# Fitting an antibody Fv to a charged face of an Enterococcus RidA protein

This site on a RidA family protein from Enterococcus posed a problem of mixed chemistry. Acidic and basic side chains lay among small hydrophobic patches and exposed backbone, so a binder had to replace the water around polar groups without crowding like charges.

Target sequence: MKPFSSYRILGDSVHVSGQLPMNSKGEVDNTLSVYEQVIAELRQIEAVATELSVGKNQIIKTNVFITDLEKLSEVNKAYLDFFPEIRPARSAFGVTSLVGNVAVEIDAIIDLKKVKEES

Starting Fv: VH: EVQLQESGPGLVQPSQSLSITCTVSGFSLTRYGIHWVRQSPGKGLEWLGVIYGDGRKYYNAAFISRLSISKDNSKSQVFFKMNSLQTNDTAIYFCVRVNYWTEAFAYWGQGTLVTVSA VL: DVLMTQTPLSLPVSLGDQASISCRSSQTKAEIFGPFYVEWYLQKPGQSPKLLIYKNKFRASGVPDRFSGSGSGTDFTLKISRVEAADLGVYYCFQNQFYPYTFGGGTKLEIK

Computed backbone of the complex, before any changes:
Amino acid sequence: MKPFSSYRILGDSVHVSGQLPMNSKGEVDNTLSVYEQVIAELRQIEAVATELSVGKNQIIKTNVFITDLEKLSEVNKAYLDFFPEIRPARSAFGVTSLVGNVAVEIDAIIDLKKVKEES
Amino acid sequence: EVQLQESGPGLVQPSQSLSITCTVSGFSLTRYGIHWVRQSPGKGLEWLGVIYGDGRKYYNAAFISRLSISKDNSKSQVFFKMNSLQTNDTAIYFCVRVNYWTEAFAYWGQGTLVTVSA
Amino acid sequence: DVLMTQTPLSLPVSLGDQASISCRSSQTKAEIFGPFYVEWYLQKPGQSPKLLIYKNKFRASGVPDRFSGSGSGTDFTLKISRVEAADLGVYYCFQNQFYPYTFGGGTKLEIK
Repeated sequence: MKPFSSYRILGDSVHVSGQLPMNSKGEVDNTLSVYEQVIAELRQIEAVATELSVGKNQIIKTNVFITDLEKLSEVNKAYLDFFPEIRPARSAFGVTSLVGNVAVEIDAIIDLKKVKEES
Repeated sequence: EVQLQESGPGLVQPSQSLSITCTVSGFSLTRYGIHWVRQSPGKGLEWLGVIYGDGRKYYNAAFISRLSISKDNSKSQVFFKMNSLQTNDTAIYFCVRVNYWTEAFAYWGQGTLVTVSA
Repeated sequence: DVLMTQTPLSLPVSLGDQASISCRSSQTKAEIFGPFYVEWYLQKPGQSPKLLIYKNKFRASGVPDRFSGSGSGTDFTLKISRVEAADLGVYYCFQNQFYPYTFGGGTKLEIK
């Protein structure tokens, strides 16, 4: 039983709990590189968006919590690869440690409101 | 209305270079990337590469030594260049844009046939 | 590279039949990176491919509900509940989550 929700909805805004890098069995994998951890977590956030019938371009904000800010370049590479067109607003923070001894945790806000396509 | 149209040479001799221009309308090249896909009898559909709105490029490793993609945002044109063509490069070449919502390849040009023959 | 293997290569049918086309991915890292998504396209002679299904199961706009997609992990299926003449052509599965993006080899849906 988790002591928090996977996400909560306020109006058209979805507030997604911090993601840890999970394998297909739902187990945390802290052996992944920083790049791989970021990709796994962004795909998990995308899966939430997909469940709610929106896509990656509706992920409007993320916070990145990282234990080693010197590896921020790996985070940046993952973001450019995952969000090649529209990218979320982002804050990045150095932290002492993260659950499961992972290198990176990412939360998000997803916008459910369907507006005109950006030109 | 989103539109893409390829313009290419039709016939190219072996060892020569291929240049194709994709002219787009209804959207900005600073916002959307353009992917290149070809279709040949031997290999079917092959993704060749992409140039994104910010100018970043990704090439299929099988073609990276001879492929160059560039663009002119103000002219709404993307330029595809491939060197050292051989007969197995005969294919229909497409430029493609994703749909904003689905991110799938929803907008295709009509394609341009390129025949490589002596 | 992620190999997308389609079966069958040719699928002869009678009009009104159900058709089923399989796509299998060779990817080994999707187990770590969340759901693996495929798309399905139909290409008719002389035309560009047209999107049918995205993210495994969602129909693109204008696609009839006789088309359905399913599957997860490495195995994906496109089904057509009642084949019509307009459905004849070559079907491709496609992945765009790992560079280089890759298509399946195609399945030709044709009349017996």

The structures and binding outcomes described here were all computed, and none was measured. HC and LC mark the antibody's heavy and light chains, each numbered sequentially. Every candidate was built on and compared with the reference, the best design up to that point.

## HC Arg56→Gly

HC Arg56, in CDR-H2, lay against target Leu80 and hydrogen-bonded to the backbone of Leu80 and Pro84, despite the like charge of target Arg87 nearby. With glycine, predicted binding was far weaker. No convincing complex emerged, suggesting that the arginine's hold on the backbone outweighed any repulsion.

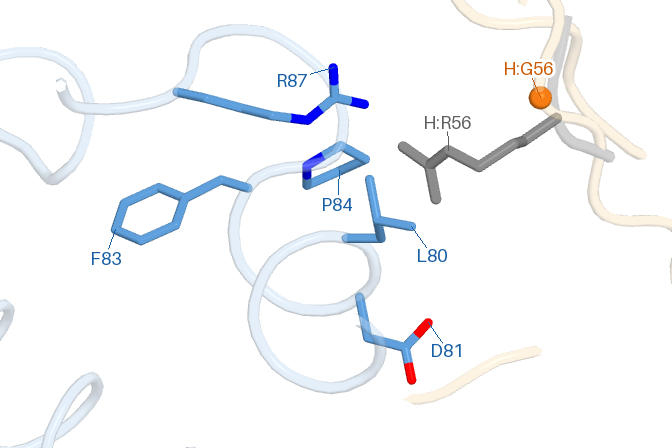
HC Arg56→Gly near target Leu80, Pro84 and Arg87, with the old side chain gray, the new residue orange and the target blue. These views use one predicted model apiece and draw its polar contacts as dashes; the text goes by what most predictions agree on, which may be fewer bonds.

## HC Val98→Ala

HC Val98, in CDR-H3, had no persistent contact with the target. The alanine candidate ranked worse. Ala98 only grazed target Glu117, which explained little; valine may have supported the loop's shape.

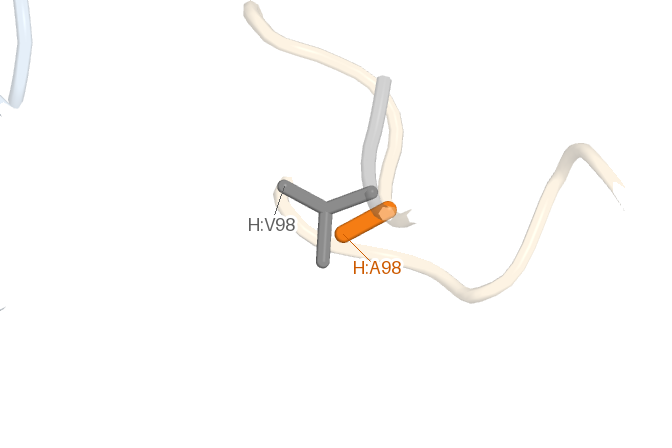
HC Val98→Ala, with no target residue near enough to draw.

## HC Asp54→Tyr / LC Phe33→Ile

HC Asp54 formed a salt bridge with target Arg87, while LC Phe33, in CDR-L1, rested on target Glu36 and Ile39. The pair was expected to reduce affinity. Tyr54 lay against target Glu85 and Arg87, and Ile33 met Glu36 and Ala40 while its backbone bonded to Arg43. Losing the charge pair was a plausible cost, though neither edit was tested alone.

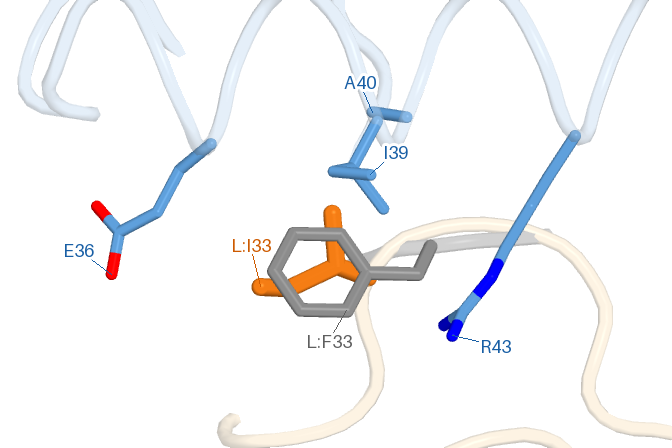
LC Phe33→Ile beside target Glu36, Ile39, Ala40 and Arg43.

## HC Tyr32→Lys

HC Tyr32, in CDR-H1, lay along the target's tail from Glu117 to Ser119, hydrogen-bonding to Glu117 and the Glu118 backbone. Lysine came out ahead in the prediction and entered the reference. It formed a salt bridge with target Glu117, and HC Tyr100 gained a hydrogen bond to target Gln58. A positive charge plausibly suited this acidic tail.

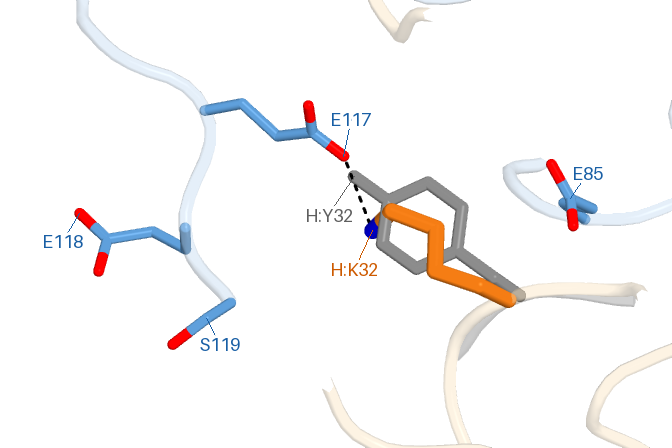
HC Tyr32→Lys among target Glu85, Glu117, Glu118 and Ser119.

## HC Trp101→Ser / HC Glu103→Tyr

In CDR-H3, Trp101 covered target Gln58 and Lys114, and Glu103 touched target Lys56 while sitting near the like-charged Glu46. This candidate scored below the reference. Tyr103 kept the Lys56 contact, but Ser101 only brushed the target and the HC Lys32 salt bridge disappeared. Serine may have filled too little of the vacated space.

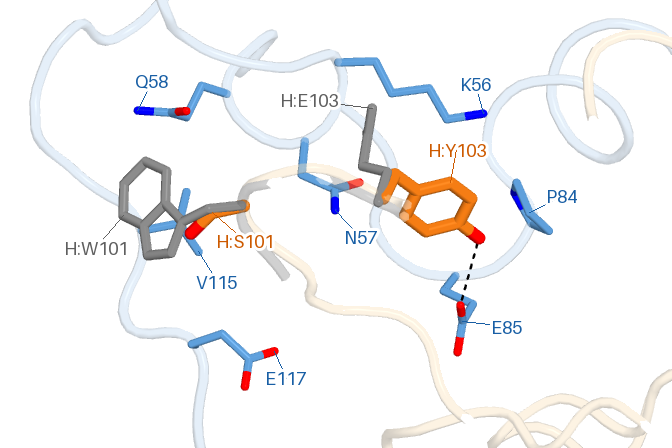
HC Trp101→Ser / HC Glu103→Tyr near target Lys56, Gln58, Val115 and Glu117.

## HC Arg56→Tyr / HC Tyr100→Lys

HC Arg56 held the target backbone at Leu80 and Pro84. HC Tyr100, in CDR-H3, contacted target Asn57, Ile86 and Glu117 and hydrogen-bonded to Gln58. Replacing both ranked far worse. Lys100 retained a backbone bond to Asn57 and contact with Ile86 and Glu117, whereas Tyr56 found no stable partner. Given the glycine result, the missing arginine was the likelier cause.

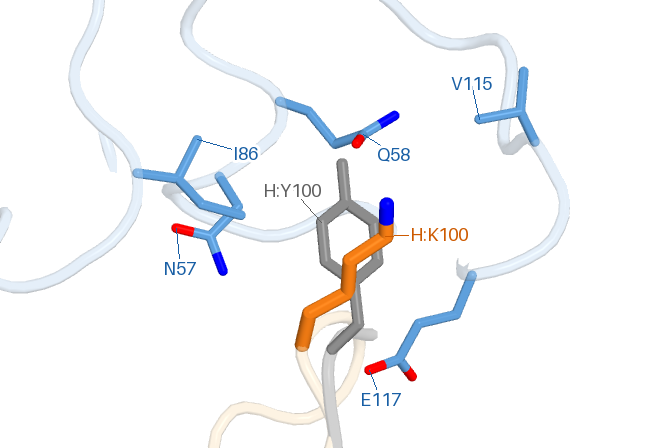
HC Tyr100→Lys beside target Asn57, Gln58, Ile86 and Glu117.

## LC Lys55→Val / LC Phe98→Trp

LC Lys55, in CDR-L2, made a salt bridge with target Glu46 and a hydrogen bond to Thr50; LC Phe98, in CDR-L3, skimmed target Arg43. Predicted binding was weaker. Val55 still touched Thr50 and Trp98 settled against Arg43, but the added packing perhaps could not repay the lysine's lost polar bonds.

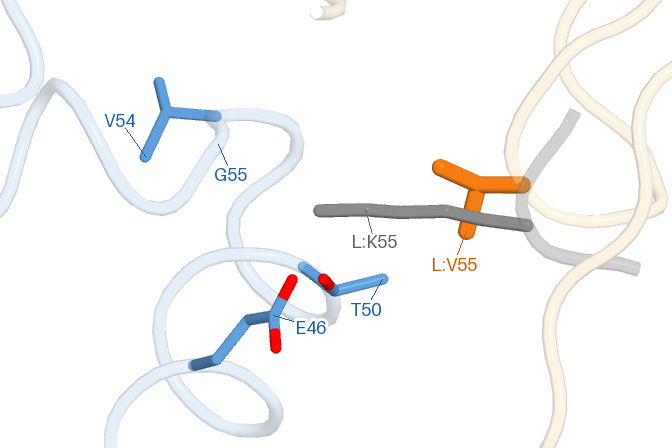
LC Lys55→Val facing target Glu46 and Thr50.

## HC Phe27→Leu / HC Tyr58→Ile

HC Phe27, in CDR-H1, hardly reached target Ser119, while HC Tyr58, in CDR-H2, touched and hydrogen-bonded to target Asp81. The candidate ranked about level, and the reference stayed. Neither new residue engaged the target, so both original contacts looked dispensable. The HC Lys32 salt bridge also vanished, casting doubt on it as the explanation for lysine's earlier gain.

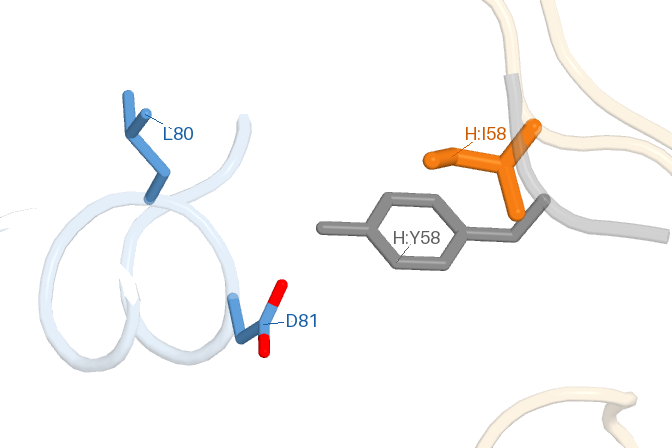
HC Tyr58→Ile near target Leu80 and Asp81.

## HC Arg56→Val / LC Tyr99→Lys

HC Arg56 bonded to the target backbone at Leu80 and Pro84, and LC Tyr99, in CDR-L3, grazed target Asp81. The pair came out behind in the prediction. Neither replacement made lasting contact. Valine lacked arginine's reach and side-chain hydrogen-bond donors, which probably contributed.

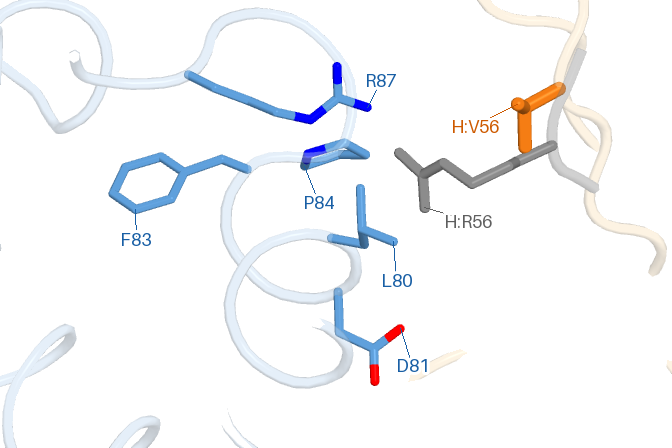
HC Arg56→Val near target Leu80, Pro84 and Arg87.

## LC Phe33→Ala / LC Gly34→Leu

In the current reference, LC Phe33 lay on target Leu32 and Ala40, and LC Gly34 had no regular partner. Predicted binding was essentially unchanged, and the edits were not kept. Ala33 met target Met22 and Asn23, while Leu34 covered Ala40 and Arg43. CDR-L1 seemed able to supply hydrophobic bulk from either position.

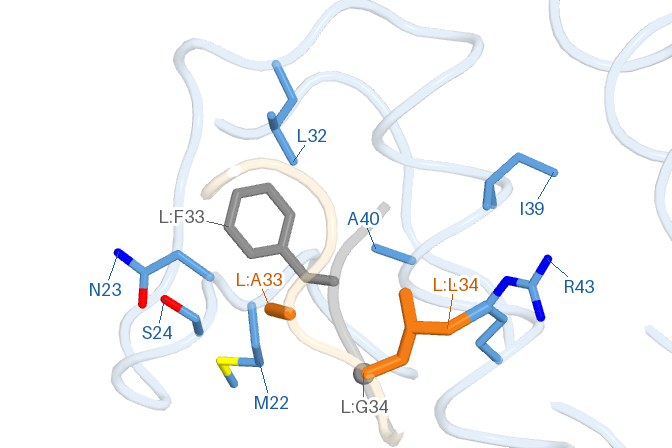
LC Phe33→Ala / LC Gly34→Leu near target Met22, Asn23, Ala40 and Arg43.

## HC Arg56→Met / LC Lys55→Ser

These edits removed the HC arginine that gripped target Leu80 and Pro84 and the LC lysine that bonded to target Glu46 and Thr50. The candidate scored far below the reference. It could not be placed reliably on the target. Methionine offered length without arginine's hydrogen bonding, and serine no charge, but their separate costs were unresolved.

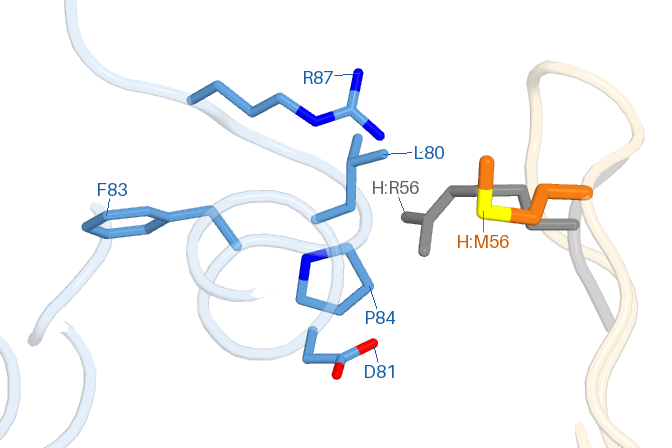
HC Arg56→Met near target Leu80, Pro84 and Arg87.

## HC Tyr100→Leu / HC Trp101→Asn

HC Tyr100 contacted target Asn57, Gln58, Ile86 and Glu117, and HC Trp101 leaned on target Gln58 and Lys114. The pair was expected to enhance affinity and became the reference.

Leu100 packed against target Glu85, Val115 and Glu117, its backbone bonding to Asn57 and Glu117. Asn101 touched Lys114 and Val115 and hydrogen-bonded to the Val115 backbone. HC Asn99 also gained a bond to target Glu117, although the HC Lys32 salt bridge was lost. Smaller side chains may have let CDR-H3 fit the tail more closely, with asparagine supplying a backbone bond that serine had not. Neither edit could be credited alone.

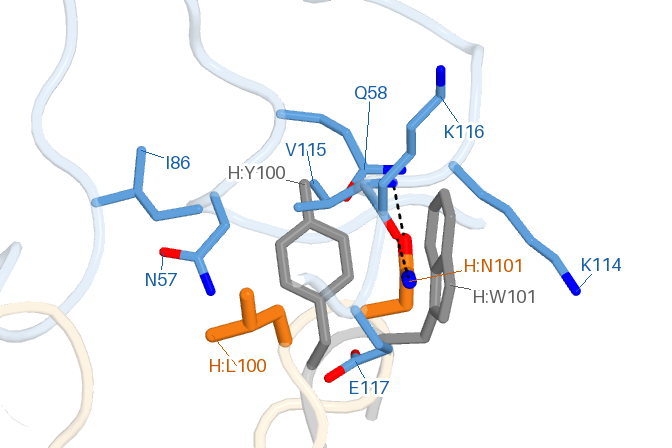
HC Tyr100→Leu / HC Trp101→Asn beside target Asn57, Lys114, Val115 and Glu117.

## HC Lys32→Leu / LC Tyr99→Arg

By now HC Lys32 only brushed target Glu85 and Glu118, and LC Tyr99 had no consistent contact. This candidate ranked better, and both edits were carried forward. Leu32 packed against target Glu85, while Arg99 just reached target Asp81. HC Leu100 exchanged target Glu85 for Ile86, and LC Ile32 gained contact with target Leu32 and Glu36. Closer packing or a weak attraction to Asp81 might have helped, but the contacts did not settle which.

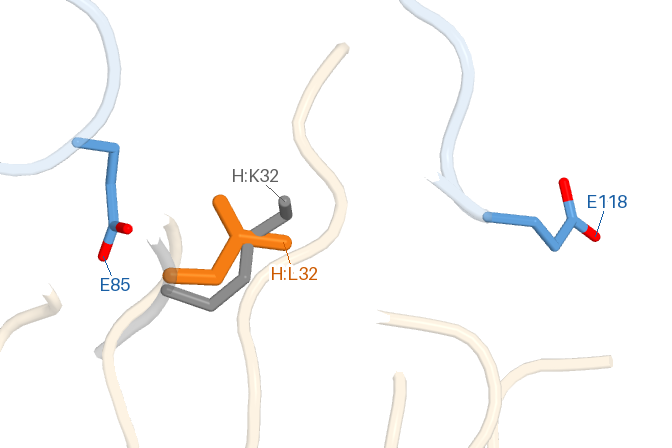
HC Lys32→Leu near target Glu85 and Glu118.

## HC Leu32→Tyr / HC Lys57→Leu

HC Leu32 rested on target Glu85, while HC Lys57, in CDR-H2, had no steady partner. The candidate scored about the same and was not adopted. Leu57 stayed off the target, and Tyr32 hydrogen-bonded to target Glu117 and the Glu118 backbone. HC Arg97 and Asn101 lost hydrogen bonds to Glu117, suggesting an even trade.

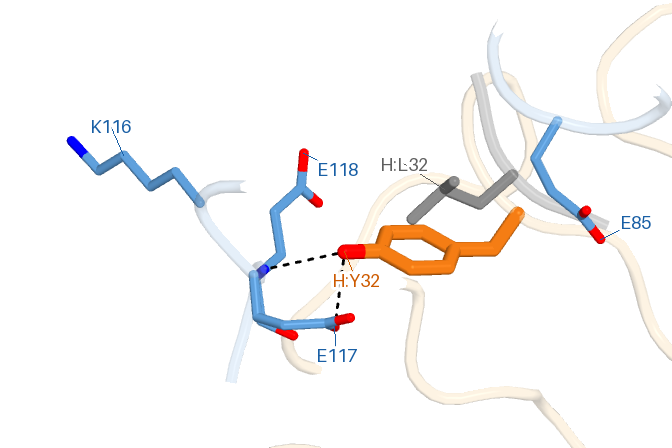
HC Leu32→Tyr among target Glu85, Lys116, Glu117 and Glu118.

## HC Leu32→Tyr

Here the leucine against target Glu85 was replaced on its own. Predicted binding held level, leaving the reference in place. Tyr32 bonded to the target Glu118 backbone, as did HC Arg97, while CDR-H3 again gave up bonds to Glu117. The tail apparently accepted either arrangement.

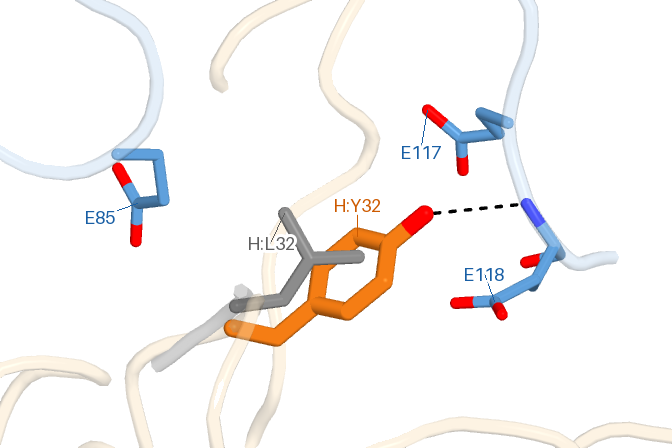
HC Leu32→Tyr near target Glu85, Glu117 and Glu118.

## HC Leu32→Tyr / HC Ala106→Ile

The same edit at the target Glu85 contact was paired with one at HC Ala106, a CDR-H3 residue without a stable target contact. The ranking was much the same, so neither was kept. Tyr32 bonded to target Glu117 and the Glu118 backbone, and Ile106 remained disengaged, adding no evident benefit.

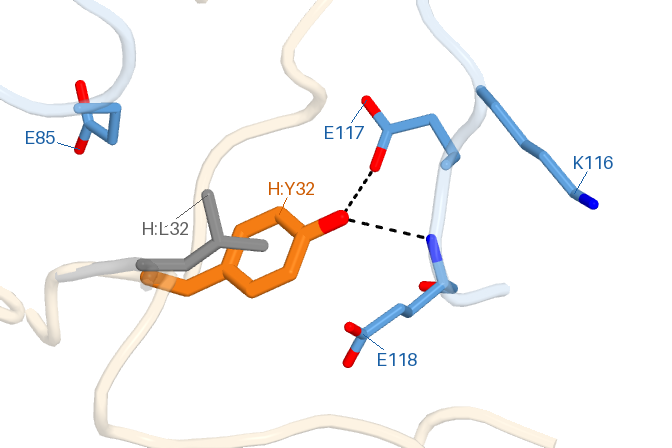
HC Leu32→Tyr beside target Glu85, Lys116, Glu117 and Glu118.

## The resulting design and the target's preferences

The best design differed from the start by HC Tyr32→Leu / HC Tyr100→Leu / HC Trp101→Asn / LC Tyr99→Arg. Its predicted binding was far stronger, and its interface was modelled with confidence.

Final Fv: VH: EVQLQESGPGLVQPSQSLSITCTVSGFSLTRLGIHWVRQSPGKGLEWLGVIYGDGRKYYNAAFISRLSISKDNSKSQVFFKMNSLQTNDTAIYFCVRVNLNTEAFAYWGQGTLVTVSA VL: DVLMTQTPLSLPVSLGDQASISCRSSQTKAEIFGPFYVEWYLQKPGQSPKLLIYKNKFRASGVPDRFSGSGSGTDFTLKISRVEAADLGVYYCFQNQFRPYTFGGGTKLEIK

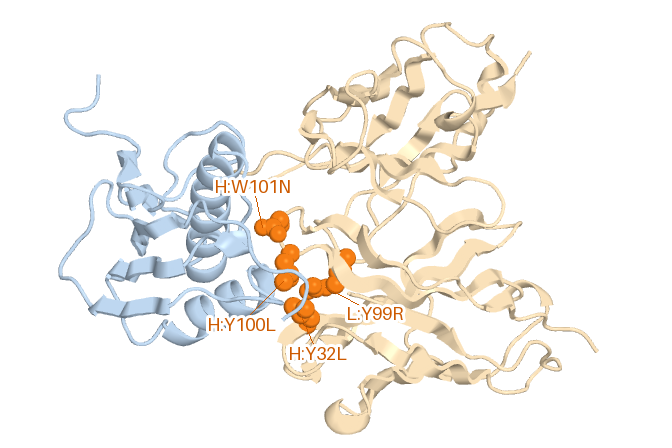
The final complex, with the target pale blue, the binder pale orange and side chains differing from the start as orange spheres.

The predictions most clearly favored arginine at HC 56, reaching the target backbone at Leu80; every candidate lacking it fell behind. On evidence from paired edits, they also favored an acid at HC 54 opposite target Arg87 and lysine at LC 55 opposite target Glu46 and Thr50.

Along the target's tail, they favored leucine at HC 100 against Ile86 and Val115, together with asparagine at HC 101 bonding to the Val115 backbone, while HC Arg97 and Asn99 engaged Glu117. CDR-L1 contributed hydrophobic packing around target Ala40 and Arg43, with some freedom in its placement. In the final background, HC 32 accepted leucine or tyrosine about equally.

The changes to avoid, by these predictions, were stripping those charged anchors, shrinking HC Val98 to alanine, and pairing serine at HC 101 with tyrosine at HC 103. Polar groups placed to meet a partner appeared to matter more than aromatic bulk.